Editing a Nanobody Against an ArsR Family Transcriptional Regulator

The target was an ArsR family transcriptional regulator from the Terrabacteria group.

Target sequence: MDTTTFSALSEPTRLRIVELLLDGSLTVGDIADRLHIRQPQASKHLRTLLESGLVEVQAAANRRHYKLRPEPLQAMDAWLDDYRKMWEGRYDKLDDYLQQLKEREHQQNDNLGGMSSGEQNDV

Starting nanobody, numbered sequentially along the chain: QVQLVESGGGLAKPGGSLRLSCVATGTIRNIIAMGWYRQAPGKDRELVAEIFGRSNINYADSVKGRFTISRDDAKNAVYLQMSDLKSEDTAVYYCNIRTYYDGPDGLDPFDYWGQGTRVTVSS

Predicted complex (target, then binder):
């Protein structure tokens, strides 16, 4: 998990820029106009977004178009999904553990020889 | 005048391993991404592996699970550990560092490229 993505998005203006770019690429002028900020301010935020990997820049003739890169957001989604599965999995892990205990009872019954003295059911 | 110096290429047998190194001869600012590309005879240059930001890593499907990219910021270096080499991996491998600079129409992308190091995989 790359904390740089979270750091880049924690600033309200950069979050708004990412949201604008969901619909397609924009120039720095377009971004500045839509956010009602000056171009140097927009450029500063775009610098941070470029370095984080959230945004890429493409030169077309004499204009620079900024667009989202999906990979950092996909990584964030995967990271959040792991947490969701962790909470869901607490009940599944308990169920798995109970099934393993049932299997140990079967194995202890199958292993009635002299080696079974160390395999107690007091866990 | 920054140069990227690649090393570690050579001849390998199928199933073998090589480690490519790329070291910059000076300070590179405003880094967006670091990576490795390759070009086989008669084919276009293709991405092998790249790191966006600090740890957002992408691999070409053909090398996933076999190649590992890493970086060392203290040495201004990027590495490619290649394992389980196949004849299809035969190519010239190029180091790339993608940066940006302030241009009149926004941030201009700029790529540094190494001269390439040849990797040959044959019995």
């Amino acid at each position: 998990m790359d904390t740089t993505t979270f750091s880049a998005l924690s600033e309200p203006t950069r979050l708004r820029i990412v949201e604008l770019l969901l619909d397609g690429s924009l120039t720095v002028g377009d971004i500045a106009d839509r956010l009602h900020i000056r171009q140097p301010q927009a450029s500063k935020h775009l610098r941070t977004l470029l370095e984080s990997g959230l945004v890429e820049v493409q030169a077309a003739a004499n204009r620079r178009h900024y667009k989202l890169r999906p990979e950092p957001l996909q990584a964030m989604d995967a990271w959040l999904d792991d947490y969701r599965k962790m909470w869901e999995g607490r009940y599944d892990k308990l169920d798995d553990y109970l099934q393993q205990l049932k299997e140990r009872e079967h194995q202890q019954n199958d292993n009635l020889g002299g080696m079974s003295s160390g395999e107690q059911n007091d866990v | 005048q920054v140069q990227l110096v690649e090393s570690g290429g050579g001849l390998a047998k199928p199933g073998g391993s090589l480690r490519l190194s790329c070291v910059a001869t000076g300070t590179i600012r405003n880094i967006i991404a670091m990576g490795w590309y390759r070009q086989a005879p008669g084919k276009d240059r293709e991405l092998v592996a790249e790191i966006f930001g600090r740890s957002n890593i992408n691999y070409a499907d053909s090398v996933k699970g076999r190649f590992t990219i890493s970086r060392d910021d203290a040495k201004n270096a990027v590495y490619l550990q290649m394992s389980d080499l196949k004849s299809e991996d035969t190519a010239v491998y190029y180091c790339n560092i993608r940066t940006y600079y302030d241009g009149p129409d926004g941030l201009d992308p700029f790529d540094y490229w190494g001269q390439g190091t040849r990797v040959t995989v044959s019995s």

Every structure here was modelled, and every effect on binding is a computed judgment of the modelled interface, not a measurement.

The first variant changed the binder's phenylalanine 52 to methionine, tyrosine 100 to glutamate and glycine 106 to leucine. Phe52 had rested on the target's Gly53 and Arg69, and Gly106 had grazed its Tyr66. Tyr100 had lain against target Arg47, Leu50 and Glu51, hydrogen bonding to the glutamate. Predicted affinity decreased, and no reliable pose emerged. Replacing a hydrogen bond donor with a negative charge beside Glu51 may have contributed.

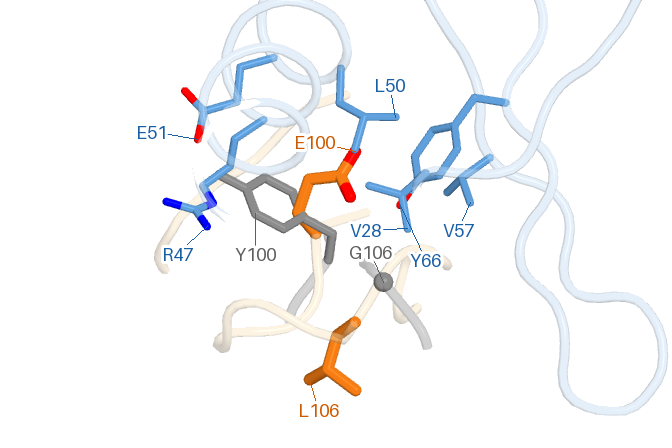
Tyrosine 100 to glutamate and glycine 106 to leucine, laid onto the parent's pose near target Arg47, Glu51 and Tyr66, with old side chains gray, new ones orange and target residues blue. Dashes in these pictures mark polar contacts in a single prediction; only those that persist from model to model count as bonds in the text.

The second variant changed leucine 107 to arginine and proline 109 to leucine, both in CDR3. Leu107 had contacted the target's Leu46, Arg47 and Leu50, with a backbone hydrogen bond to Tyr66, while Pro109 lay on target Val57. These edits were expected to reduce affinity, and the binder could not be placed with confidence. Arginine probably suited neither the target's leucines nor its positive Arg47, and losing proline may have loosened the loop.

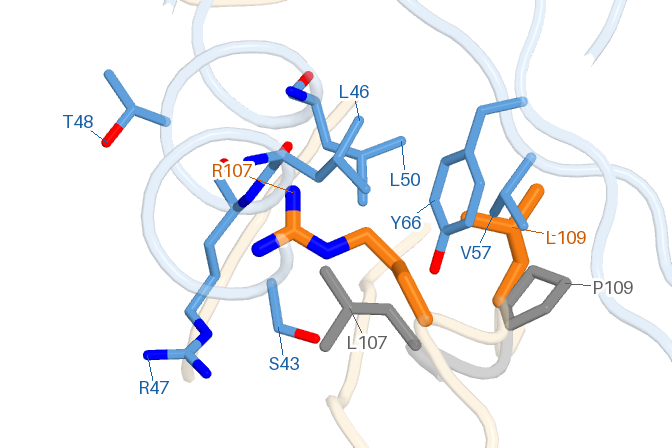
Leucine 107 to arginine and proline 109 to leucine, laid onto the parent's pose near target Leu46, Arg47, Leu50 and Val57.

Next, isoleucine 32 and leucine 107 were each changed to phenylalanine. Ile32, in CDR1, had touched the target's Leu50, which Leu107 also met along with Leu46 and Arg47. Predicted binding was reduced, and the pose was uncertain. Both edits kept hydrophobic character, and the contacts did not explain the result.

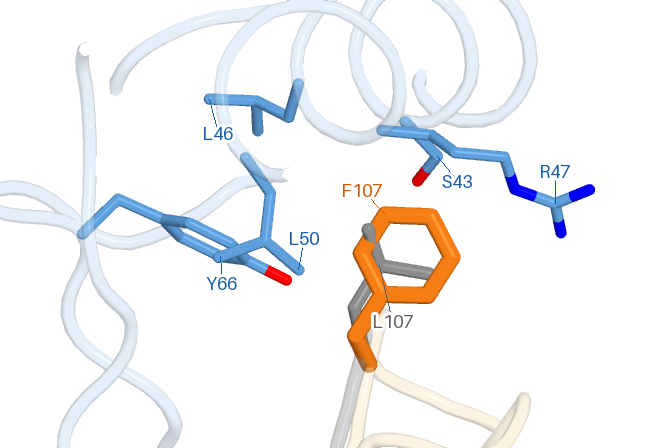
Leucine 107 to phenylalanine, with target Leu46, Arg47, Leu50 and Tyr66.

Another variant changed isoleucine 31 to histidine, isoleucine 32 to methionine and aspartate 102 to glutamate. The isoleucines had respectively brushed the target's Glu51 and rested on its Leu50, while Asp102 formed a salt bridge with target Arg47. The variant was expected to be a weaker binder and had no dependable pose. Glutamate preserved the charge, so its extra length or the CDR1 edits may have been responsible.

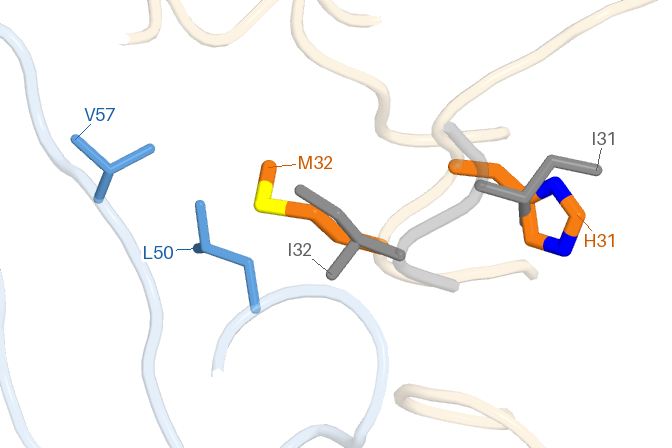
Isoleucine 32 to methionine and isoleucine 31 to histidine, with target Leu50 and Val57.

Isoleucine 32 was then changed to tyrosine, and glycine 106 to aspartate. The isoleucine had lain on the target's Leu50, and the glycine had only skimmed its Tyr66. Predicted affinity increased, and this variant became the parent sequence. Tyr32 kept the Leu50 contact, while Asp106 reached target Val28 and Arg64 and hydrogen bonded to Tyr66. The binder's Arg98 gained a salt bridge with target Glu56, and its Leu107 backbone bonded to Arg64, although binder Glu50 came close to the like-charged target Glu71. An acid near Arg64 plausibly helped, but the two edits were not tested separately.

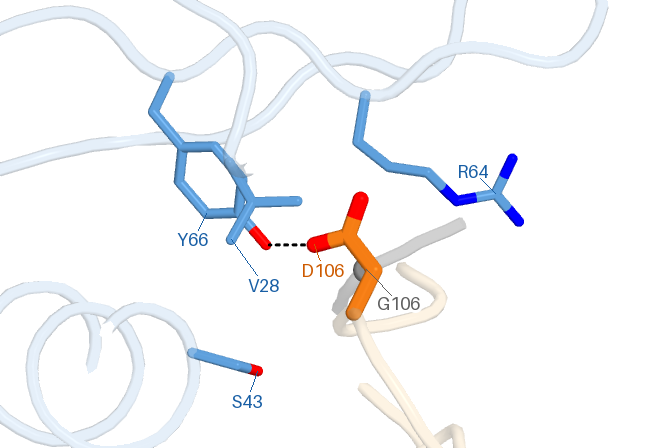
Glycine 106 to aspartate, with target Val28, Ser43, Arg64 and Tyr66.

The sixth variant changed tyrosine 32 to tryptophan, asparagine 56 to threonine and aspartate 108 to glutamate. The old residues had respectively touched the target's Leu50, rested on its Pro72 and formed a salt bridge with its Arg64. Predicted affinity decreased sharply, with no trustworthy pose. Tryptophan may have been too bulky beside Leu50, though any of these edits could have contributed.

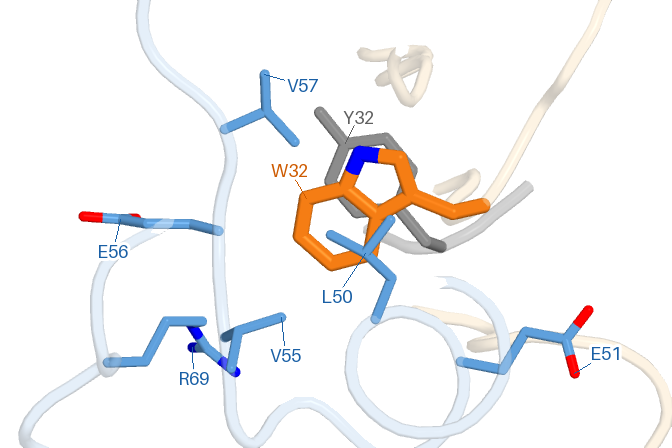
Tyrosine 32 to tryptophan, with target Leu50, Glu51, Val57 and Arg69.

The next edits were asparagine 58 to histidine and aspartate 102 to tryptophan. Asn58, in CDR2, had hydrogen bonded to the target's Glu71, and Asp102 had paired with its Arg47. Predicted binding was reduced. Both new rings lay against the same partners, but the hydrogen bond and salt bridge were gone. Those losses probably outweighed a new backbone hydrogen bond from binder Asp105 to target Gln39.

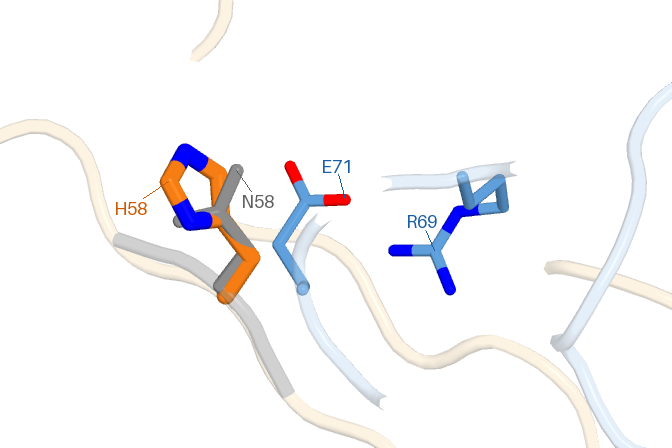
Asparagine 58 to histidine, with target Arg69 and Glu71.

In CDR2, glycine 53 was changed to glutamate and serine 55 to tyrosine. The glycine had lightly touched the target's Glu51, Ser52 and Gly53, and the serine had hydrogen bonded to its Asp2. This variant was expected to be a much weaker binder, and its placement was unresolved. Larger side chains may have crowded this close approach, with glutamate also bringing a like charge toward target Glu51.

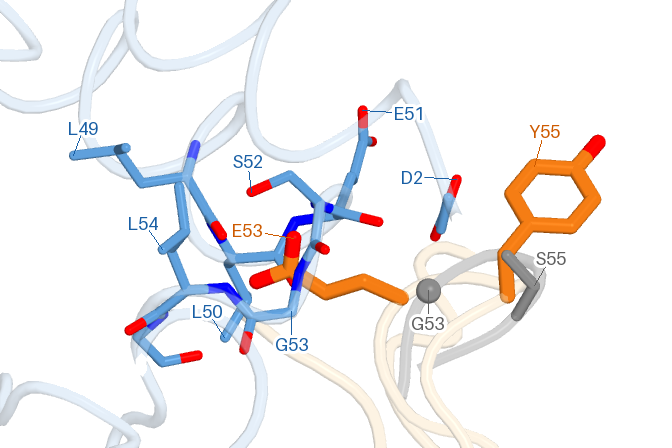
Glycine 53 to glutamate and serine 55 to tyrosine, laid onto the parent's pose near target Asp2, Glu51, Ser52 and Gly53.

The ninth variant changed aspartate 106 to tyrosine, aspartate 108 to leucine and proline 109 to arginine. All had contacted the target's Arg64, Asp108 through a salt bridge. Asp106 had also met target Val28 and Tyr66, and Pro109 target Val57. The edits were expected to reduce affinity. Tyr106 lay on Arg64 without bonding to Tyr66, and Leu108 merely brushed target Arg63. Arg109 formed a salt bridge with target Glu56 and bonded to the Val57 backbone, but binder Tyr100 stopped packing on Glu51 and binder Leu107 lost its backbone bond to Arg64. Removing both acids near Arg64 likely cost more than the new arginine supplied.

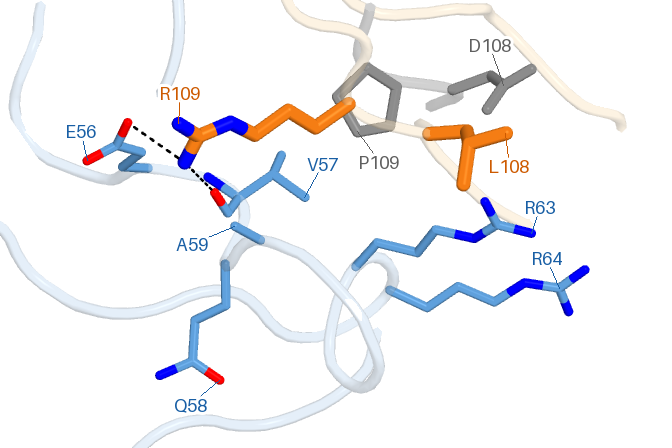
Proline 109 to arginine and aspartate 108 to leucine, with target Glu56, Val57, Arg63 and Arg64.

Another variant changed arginine 98 to lysine, aspartate 105 to asparagine and leucine 107 to phenylalanine. Arg98 had paired with the target's Glu56, and Asp105 had skimmed the surface around its Pro40. Leu107 had lain on target Arg47 and Tyr66, its backbone bonded to Arg64. Predicted affinity decreased. Phe107 spread across target Ser43, Leu46, Arg47, Leu50 and Tyr66 but lacked the backbone bond, Asn105 settled on Pro40, and Lys98 found no stable partner. Binder Asn56 also left target Pro72, among other shifts. The lost polar interactions may have offset the broader packing.

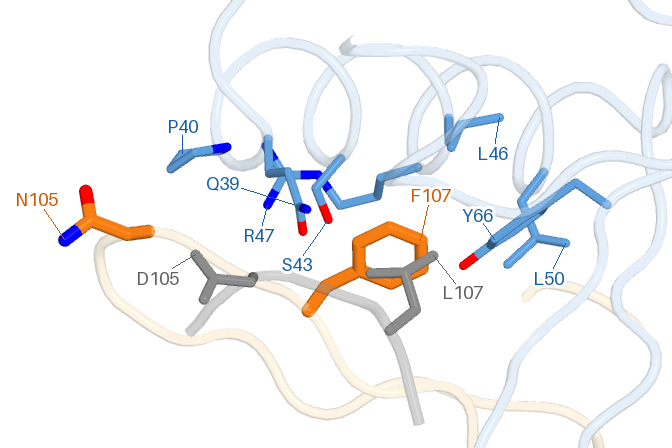
Leucine 107 to phenylalanine and aspartate 105 to asparagine, with target Pro40, Ser43, Leu46, Arg47, Leu50 and Tyr66.

The following variant changed arginine 54 to proline, asparagine 56 to histidine and leucine 107 to phenylalanine. Arg54 had lacked a stable partner, Asn56 had touched the target's Pro72, and Leu107 had met its Arg47, Tyr66 and Arg64. Predicted binding was improved, making this the parent sequence. Pro54 rested on target Thr4 and Ser52, and His56 stayed on Pro72. Phe107 again covered the patch around Leu46 and Leu50, now with the backbone bond to Arg64 intact. Binder Asp105 settled on target Pro40 and Asp106 bonded to target Ser43, while the Arg98 salt bridge and some packing elsewhere disappeared. Added packing in both loops was the likely benefit, though Phe107's earlier appearances showed that it guaranteed no gain.

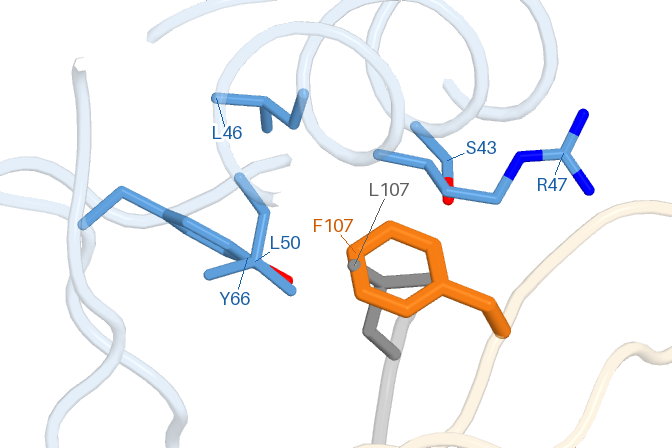
Leucine 107 to phenylalanine, with target Ser43, Leu46, Arg47, Leu50 and Tyr66.

Phenylalanine 52 was next changed to alanine, and isoleucine 57 to threonine. Phe52 had spanned the target's Gly53, Arg69, Glu71 and Pro72, whereas Ile57 had made no lasting contact. The variant was expected to be a weaker binder. Ala52 reached only Arg69, and Thr57 just grazed Glu71. Binder His56 gained a hydrogen bond to target Thr5, and Asp106 switched its bond from Ser43 to Tyr66. These adjustments apparently could not replace the broad face of the ring.

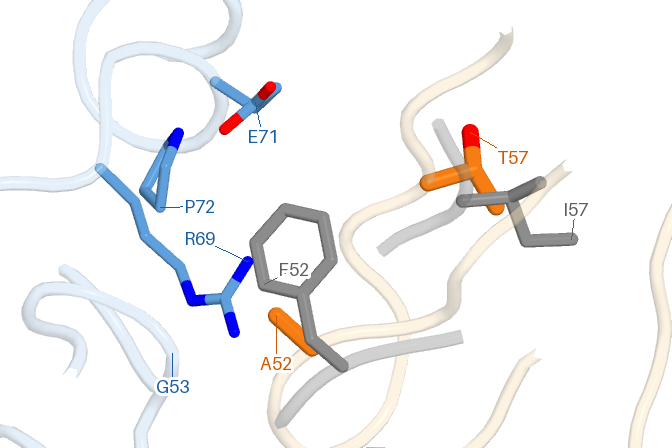
Phenylalanine 52 to alanine and isoleucine 57 to threonine, with target Gly53, Arg69, Glu71 and Pro72.

The thirteenth variant changed glycine 103 to isoleucine and aspartate 108 to asparagine. Gly103 had made no consistent contact, and Asp108 had formed a salt bridge with the target's Arg64. The pair was expected to enhance affinity and was carried into the parent sequence. Ile103 also lacked a stable partner, Asn108 only brushed Arg64, and binder His56 gained packing on target Asp2. These contacts did not readily explain the gain. Binder Asp106 paired with Arg64 in this design, perhaps making a second acid unnecessary.

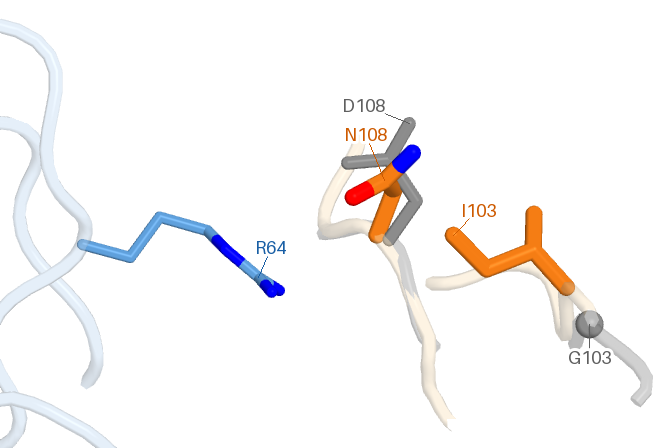
Aspartate 108 to asparagine and glycine 103 to isoleucine, with target Arg64.

Tyrosine 100 was then changed to phenylalanine, aspartate 102 to serine and aspartate 106 to glutamine. Tyr100 had lain on the target's Arg47 and hydrogen bonded to its Glu51. The aspartates had paired with target Arg47 and Arg64 respectively, Asp106 also bonding to Ser43. Predicted binding was greatly reduced, and no convincing pose remained. Removing the hydroxyl and both charges probably stripped CDR3 of its main polar anchors.

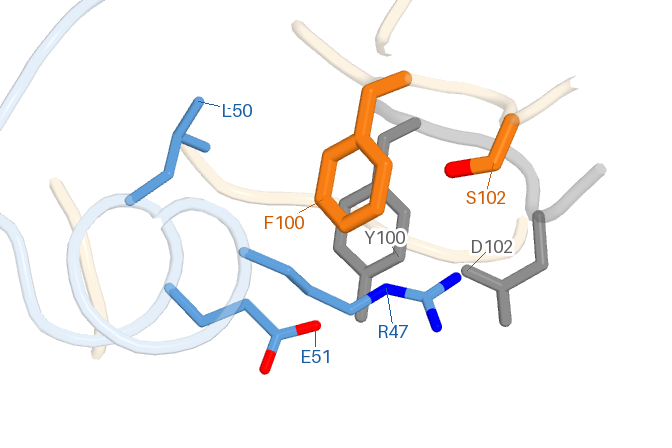
Tyrosine 100 to phenylalanine and aspartate 102 to serine, with target Arg47, Leu50 and Glu51.

Another variant changed tyrosine 32 to valine, phenylalanine 52 to alanine and aspartate 106 to glycine. Tyr32 had touched the target's Leu50, Phe52 the surface around its Arg69, and Asp106 its Ser43 and Arg64. Predicted affinity decreased steeply. Val32 still met Leu50, but Ala52 retained only Arg69, and Gly106 made neither of the aspartate's polar interactions. Binder Phe107 and Pro109 also lost contacts with Arg64, despite some gains elsewhere. The drop exceeded that of the earlier Ala52 variant, suggesting that Asp106, Tyr32 or both mattered too.

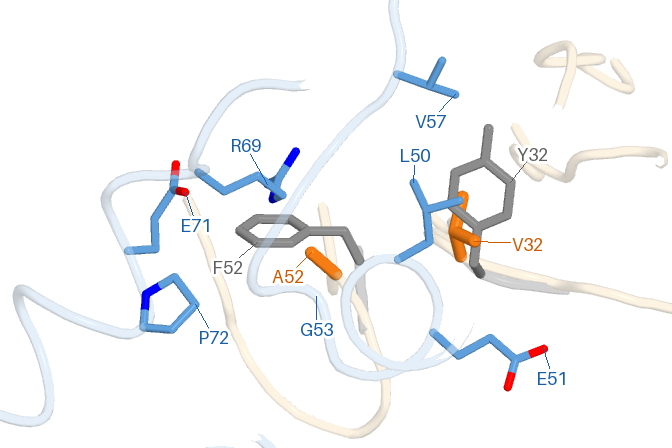
Phenylalanine 52 to alanine and tyrosine 32 to valine, with target Leu50, Gly53, Arg69, Glu71 and Pro72.

The thirteenth variant was the best overall, carrying Tyr32, Pro54, His56, Ile103, Asp106, Phe107 and Asn108. Its interface was modelled with confidence, and it was expected to be a much stronger binder than the starting nanobody.

Final sequence: QVQLVESGGGLAKPGGSLRLSCVATGTIRNIYAMGWYRQAPGKDRELVAEIFGPSHINYADSVKGRFTISRDDAKNAVYLQMSDLKSEDTAVYYCNIRTYYDIPDDFNPFDYWGQGTRVTVSS

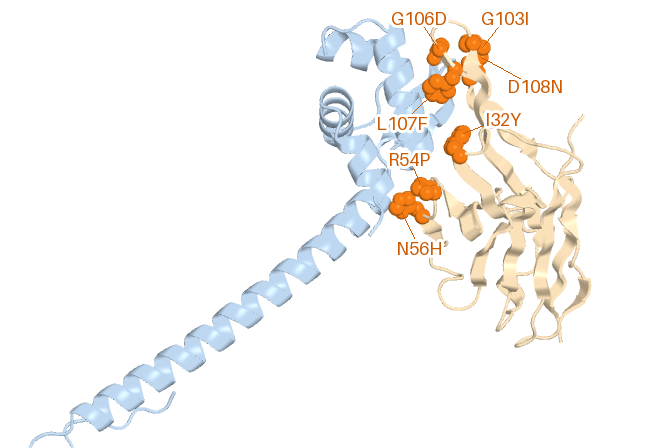
The final complex, with the target pale blue, the binder pale orange and side chains that differ from the start as orange spheres.

Against this target, the predictions favored hydrophobic packing bordered by matched polar groups. In the best design, binder Tyr32 and Phe107 covered target Leu50, with Phe107 extending to Leu46, Arg47 and Tyr66, and Pro109 lay on target Val57. Aspartates at binder positions 102 and 106 paired with target Arg47 and Arg64, and Tyr100 supplied a hydrogen bond to target Glu51. In CDR2, the predictions favored a broad ring at position 52 over target Arg69 and Pro72, with Pro54 and His56 against the target's N-terminal residues and binder Glu50 paired with Arg69.

The predictions disfavored variants that shrank Phe52, enlarged Gly53 and Ser55, put a positive charge at binder position 107, replaced Tyr100 or Asp102, or left target Arg64 without a nearby acid. Because every variant combined edits, these preferences were better supported as a pattern than as rules for single residues.